Binder design review: a bacterial phospholipase D-like domain-containing protein

The target is a bacterial phospholipase D-like domain-containing protein.

Target sequence: MNVLYRRIFKTKTTGVTTIQELLQSMFVAEVLQPGDEIWIVSPWISNVVLIDNRSGSFDAINPEWGRREIRLADVLVTLMNHGTKVRIVTRNDDSNDTFLSRISDAAREHGLEDQVAIHIHDQLHTKGILLTRCLLMGSMNLTYNGMVINDEWVEFSLDSHDLGRTRIEFARYRETA

Starting minibinder: RRRRRRRQLERLMRFYEEIGRRAEAAAADAADDDDDDDDNVGEIALVFFELFLQIKDAFGSFVERERRRQ

This is the structural model for those sequences.
Amino acid sequence: MNVLYRRIFKTKTTGVTTIQELLQSMFVAEVLQPGDEIWIVSPWISNVVLIDNRSGSFDAINPEWGRREIRLADVLVTLMNHGTKVRIVTRNDDSNDTFLSRISDAAREHGLEDQVAIHIHDQLHTKGILLTRCLLMGSMNLTYNGMVINDEWVEFSLDSHDLGRTRIEFARYRETA
Amino acid sequence: RRRRRRRQLERLMRFYEEIGRRAEAAAADAADDDDDDDDNVGEIALVFFELFLQIKDAFGSFVERERRRQ
Repeated sequence: MNVLYRRIFKTKTTGVTTIQELLQSMFVAEVLQPGDEIWIVSPWISNVVLIDNRSGSFDAINPEWGRREIRLADVLVTLMNHGTKVRIVTRNDDSNDTFLSRISDAAREHGLEDQVAIHIHDQLHTKGILLTRCLLMGSMNLTYNGMVINDEWVEFSLDSHDLGRTRIEFARYRETA
Repeated sequence: RRRRRRRQLERLMRFYEEIGRRAEAAAADAADDDDDDDDNVGEIALVFFELFLQIKDAFGSFVERERRRQ
């Protein structure tokens, strides 16, 4: 049994809660101990809910979040403010404009323009969330449909070898900023 | 203010300790099941438990950084 790796199959009726809890834990761990650089790779991307703070369990992480559902942009801005370079790789598609504008505007508002990089890759089909100590890859876009509606499979890894190889592959996207 | 910050940190730690205990218990229950299935909840619980161990380490670093900022 490999405790550092797991494949998860999700349908509309199975695995949605598991994926939601996994993503929440991944990003909480990153905010608690931020690294130098993270990658959000998704051909389609929206401001999805990541952390359920309606009960206040996560108030300590960022008191400014409030007791509400915490979305991707909230988390990424928090990481940028801690000094993390956030790299977003996505397609040139009008459906992405809302999120990309929101994150760019939020970065500008906080003086964090140097902490976010948006890389456009028109033929992108890869999906991956590479944080400092964990990696989620597979078929799922970081959108409501990917997280809730679609049948998806994802691979979750804590294995430093997997993370290192993925970091090398994603580093090639830096040249398109 | 310092007292409230400490209580918030303790609440967060208890939240993840409870999740870790639930994941460990689910893994133990799944180990007793004779029906072997690749989608076994116990195997997923073990991965979550390992992730919680990483969160516990990250929490220690977070608490130390918050102390130095004070």

All structures and effects on binding described here come from computation, not experiment.

Candidate 1. Per the model, binding after F48V+L51S moves downward relative to the starting design, which remains the current lead. Both mutations shrink hydrophobic side chains in the binder's second helix. Neither design docks reliably, so the decline cannot be traced to contacts.

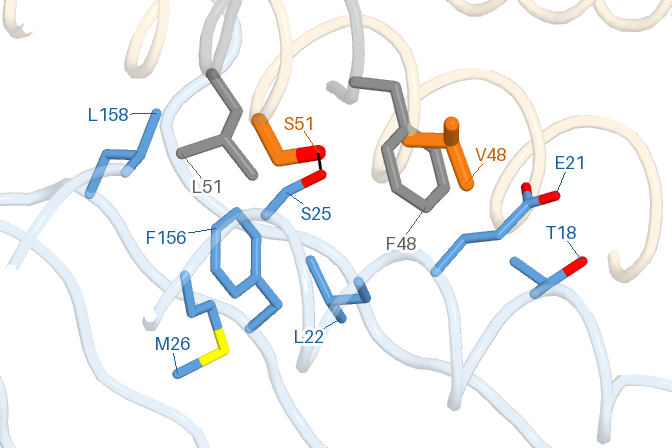
F48V+L51S with target L22, S25, M26 and F156; close-ups show old side chains in gray, new ones in orange and target residues in blue. Here and below, any dashes link polar atoms that lie close in one sampled model; a bond that most other predictions lack is treated as absent in the text.

Candidate 2. The Q54S+F59V variant shows essentially unchanged predicted binding. Shortening a polar side chain and replacing an aromatic ring, both in the second helix, leaves the binder's placement uncertain. The pair is not kept.

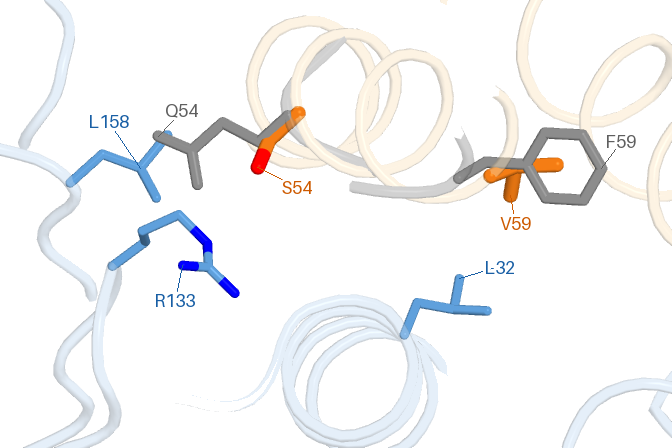
Q54S+F59V with target L32, R133 and L158.

Candidate 3. Incorporating L12I+Q54K is expected to reduce affinity. The first helix gains a beta-branched residue and the second a positive charge. With no dependable complex, the cause is open, and the current lead stands.

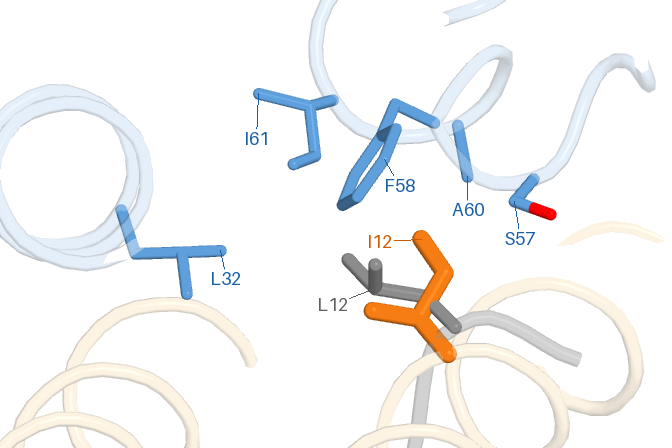
L12I with target F58, A60 and I61.

Candidate 4. Modelled binding after D38L+A58E falls below the current lead's. The binder loses an acid from its connecting loop and gains one in its second helix. Docking is too uncertain to explain the result, and both mutations are dropped.

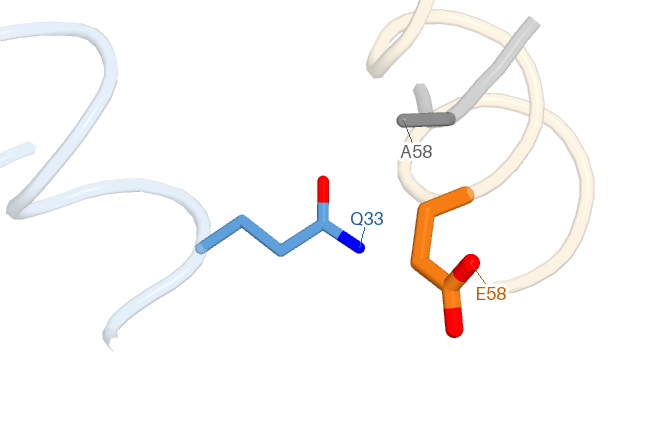
A58E with target Q33, the old binder laid onto the new pose.

Candidate 5. The R11M+L12S variant shows poorer predicted binding and is set aside. Adjacent positions in the first helix lose a charge and a hydrophobic side chain, but there are no trustworthy contacts to compare.

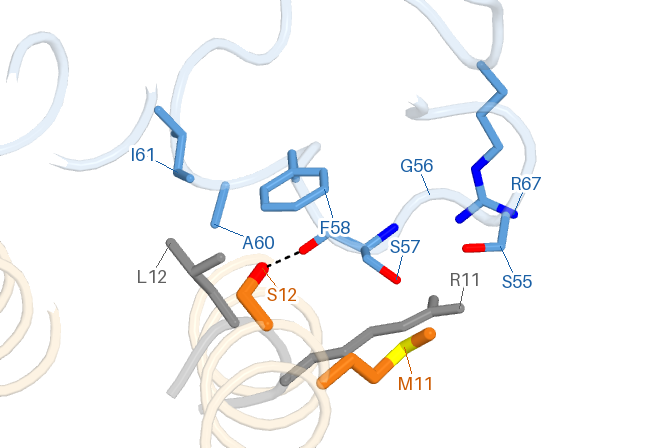
R11M+L12S with target S57, F58, A60 and R67.

Candidate 6. Incorporating L12V+L46I is predicted to reduce affinity, so neither is retained. Each helix trades a leucine for a beta-branched residue. These generally suit helices less well, though without a settled pose that explanation is only a guess.

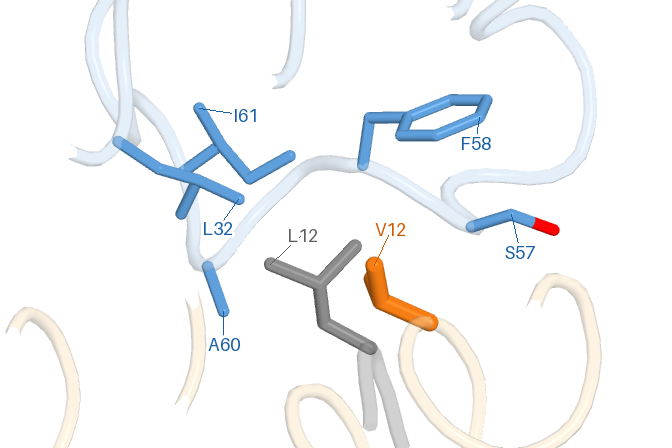
L12V with target F58, A60 and I61.

Candidate 7. Per the model, Y16Q+D38R leaves binding about level with the current lead. Removing a ring from the first helix and reversing a loop charge still yields no credible binding mode. Neither mutation carries forward.

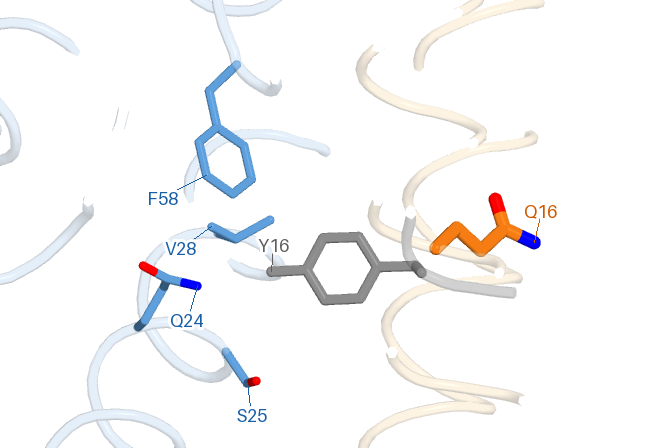
Y16Q with target Q24, S25, V28 and F58.

Candidate 8. The L46F+Q54N variant shows poorer computed binding. The second helix gains a ring and has an amide shortened, with no reliable contacts to account for the loss. The starting design is still the current lead.

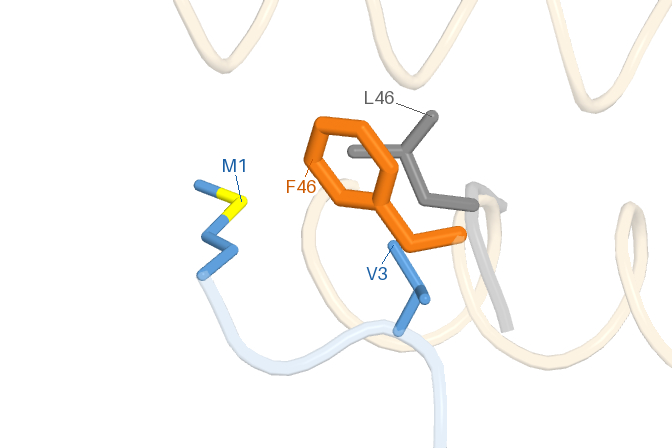
L46F with target M1 and V3.

Candidate 9. Incorporating E43N+F59L is predicted to boost affinity greatly, and this becomes the current lead. The binder now docks convincingly. In its second helix, N43 lies against target R6 and forms a backbone hydrogen bond with it, while L59 meets target L32. A short neutral amide plausibly suits the target's strand, and leucine against leucine is a natural hydrophobic match. Credit cannot be divided between them.

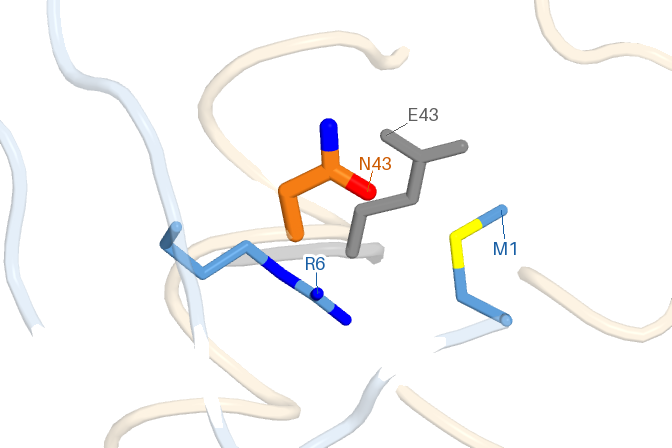
E43N with target M1 and R6.

Candidate 10. Modelled binding after L12T+I44L drops far below the current lead's, and the pair is rejected. Binder L12 had rested against target F58 and A60, and binder I44 against target I8; now the whole pose is uncertain. Threonine may be too small and polar for that patch, or leucine the wrong shape beside the strand. Every replacement of L12 so far accompanies a decline, though always with a second mutation.

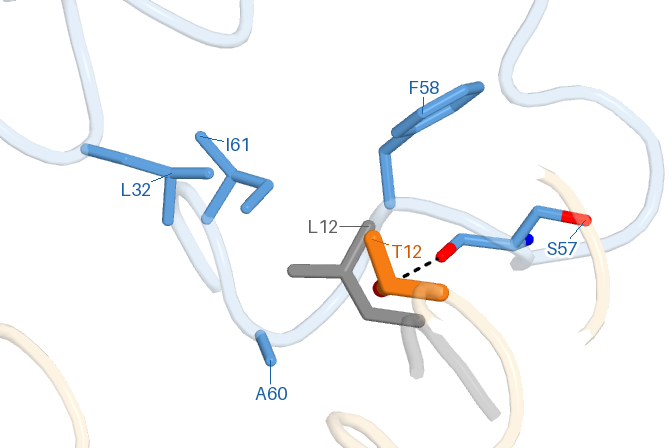
L12T with target F58, A60 and I61.

Candidate 11. The I55L+F62M variant shows much poorer predicted binding and is discarded. In the current lead's second helix, I55 fits against S25 and A29 on a target helix, and F62 bridges target L32 and A60. Reliable docking disappears even though both replacements are hydrophobic, suggesting that shape matters at one or both sites.

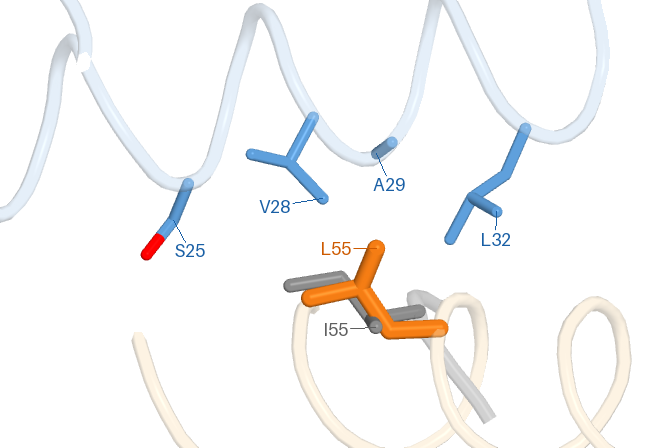
I55L with target S25, V28, A29 and L32.

Candidate 12. Incorporating I19F+E50S is expected to boost affinity substantially, and both join the current lead. In the first helix, I19 had no consistent target contact, and F19 only grazes target S25. In the second, S50 keeps E50's contact with target V3 and adds a hydrogen bond to its backbone. Binder N40 also gains contact and a backbone hydrogen bond with target F9, and binder N43 gains a hydrogen bond to target R6. The small, uncharged serine may let the helix seat better, but its effect is not isolated from F19's.

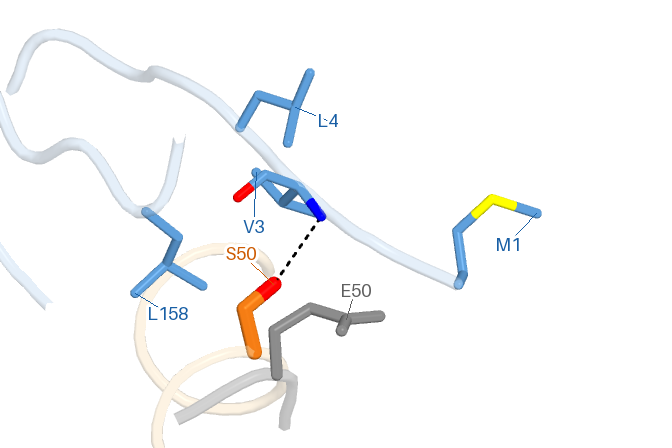
E50S with target M1, V3, L4 and L158.

Candidate 13. Per the model, binding after Q8N+A58G moves sharply downward, so the current lead stays. Binder N8 touches target D59 and A60 as Q8 did, while binder G58 still brushes target L32 and Q33 but loses A29. Elsewhere, binder R5 loses its contact and hydrogen bond with target A60, and binder N40 its hydrogen bond to target F9, although binder I44 reaches target R6. The local changes explain little; glycine may loosen the second helix.

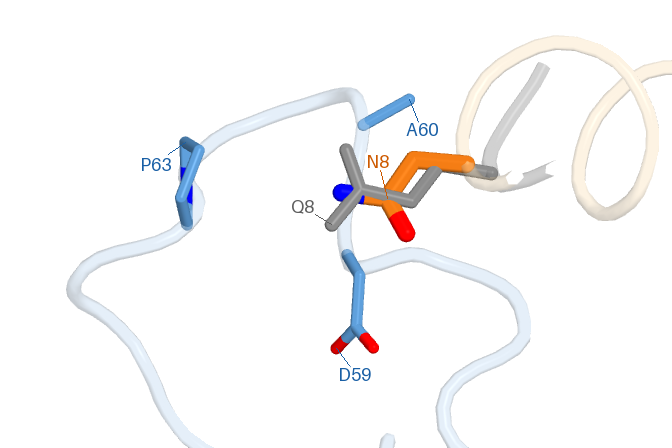
Q8N with target D59, A60 and P63.

Candidate 14. The L51Y+Q54F variant shows far poorer computed binding and is not adopted. Binder Y51 meets the same target residues as L51: S25, M26 and F156. Binder F54 still touches target R133 and adds A29, but cannot make Q54's hydrogen bond to the R133 backbone. The binder also loses N40's packing with target F9, N43's hydrogen bond to target R6, and L46's contact with target V3. New contacts, including a salt bridge from binder R22 to target E21, evidently do not compensate. The two rings may displace the helix.

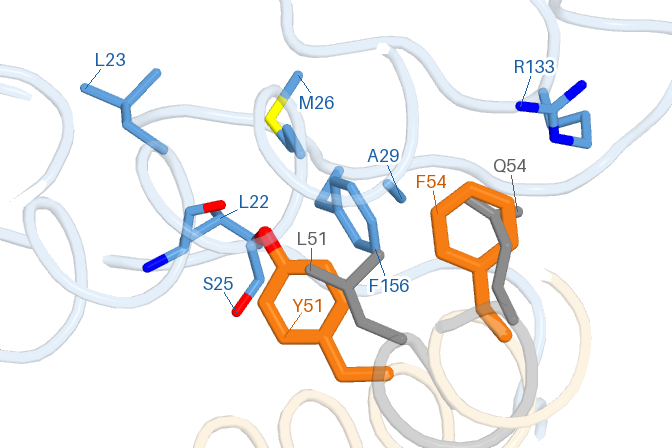
L51Y+Q54F with target S25, M26, A29, R133 and F156.

Candidate 15. Incorporating F15L+F48Y is predicted to reduce affinity severely, and the current lead holds. Binder F15 had covered target S57 and F58, and binder F48 had lain along target T18, E21 and L22. The variant no longer docks dependably. Leucine may offer too little surface, or tyrosine's hydroxyl may be hard to accommodate.

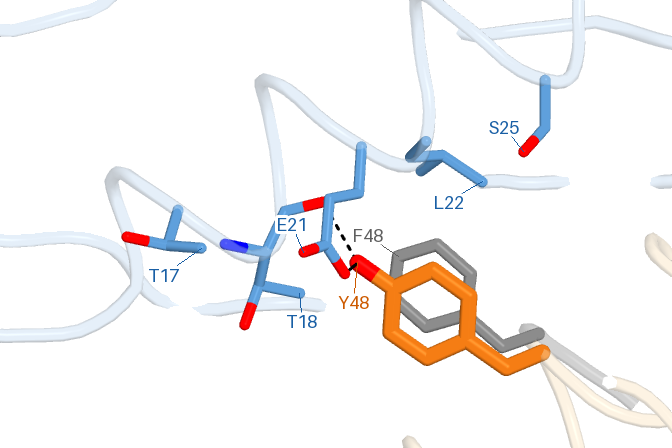
F48Y with target T18, E21, L22 and S25.

Candidate 16. Modelled binding after Q8R+R11I falls far below the current lead's, and neither is kept. Binder R8 retains Q8's contacts with target D59 and A60 and adds P63. Binder I11 still touches target S57 and removes a like-charge approach to target R67, but forfeits R11's salt bridge with target D59, a plausible cost. As in candidate 13, which also alters Q8, binder R5 loses its hold on target A60 and binder N40 its hydrogen bond to target F9.

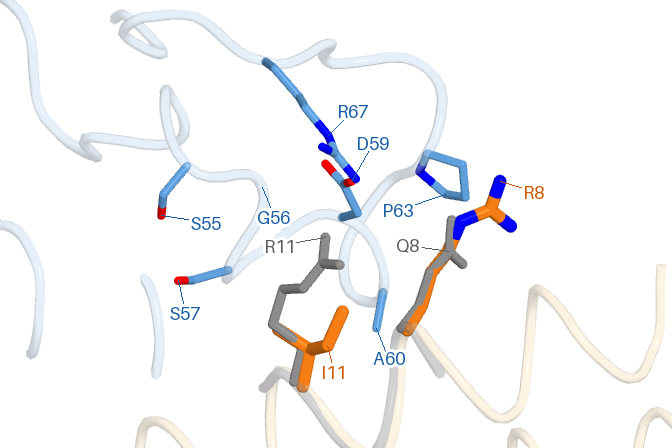
Q8R+R11I with target S57, D59, A60, P63 and R67.

The best design is candidate 12, carrying I19F+E43N+E50S+F59L. It has a confidently modelled interface and far better predicted binding than the start.

Final sequence: RRRRRRRQLERLMRFYEEFGRRAEAAAADAADDDDDDDDNVGNIALVFFSLFLQIKDALGSFVERERRRQ

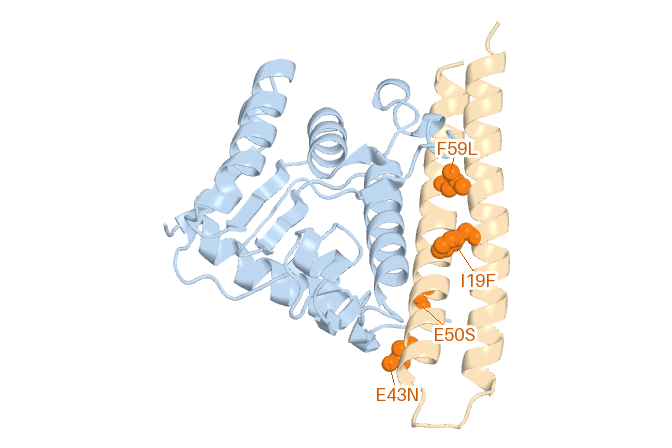
The final complex, with the target pale blue, the binder pale orange and side chains that differ from the start as orange spheres.

The predictions favor a hydrophobic core contact from the binder's second helix. I44, V47, F48, L51, I55, L59 and F62 together cover target I8, F156 and the helix face from T18 to L32. From the binder's first helix, L12, F15 and Y16 gather around target F58, while R11 supplies a positive charge for target D59 and Q8 lies against target D59 and A60.

Around this core, the model favors polar side chains that reach the target's backbone: binder N40 to F9, N43 to R7 (alongside its bond to R6), S50 to V3, Q54 to R133, R5 to A60 and R65 to L32. The better designs have small neutral residues replacing the glutamates at binder positions 43 and 50, with leucine at 59 and phenylalanine at 19.

Since all mutations come in pairs, advice on single positions is inference. The predictions argue against shrinking binder L12 or F15, adding rings at 51 and 54, placing glycine at 58, replacing Q8, or giving up R11's salt bridge. They also discourage seemingly conservative swaps at binder positions 44, 48, 55 and 62, where side-chain shape appears to count as well as hydrophobicity.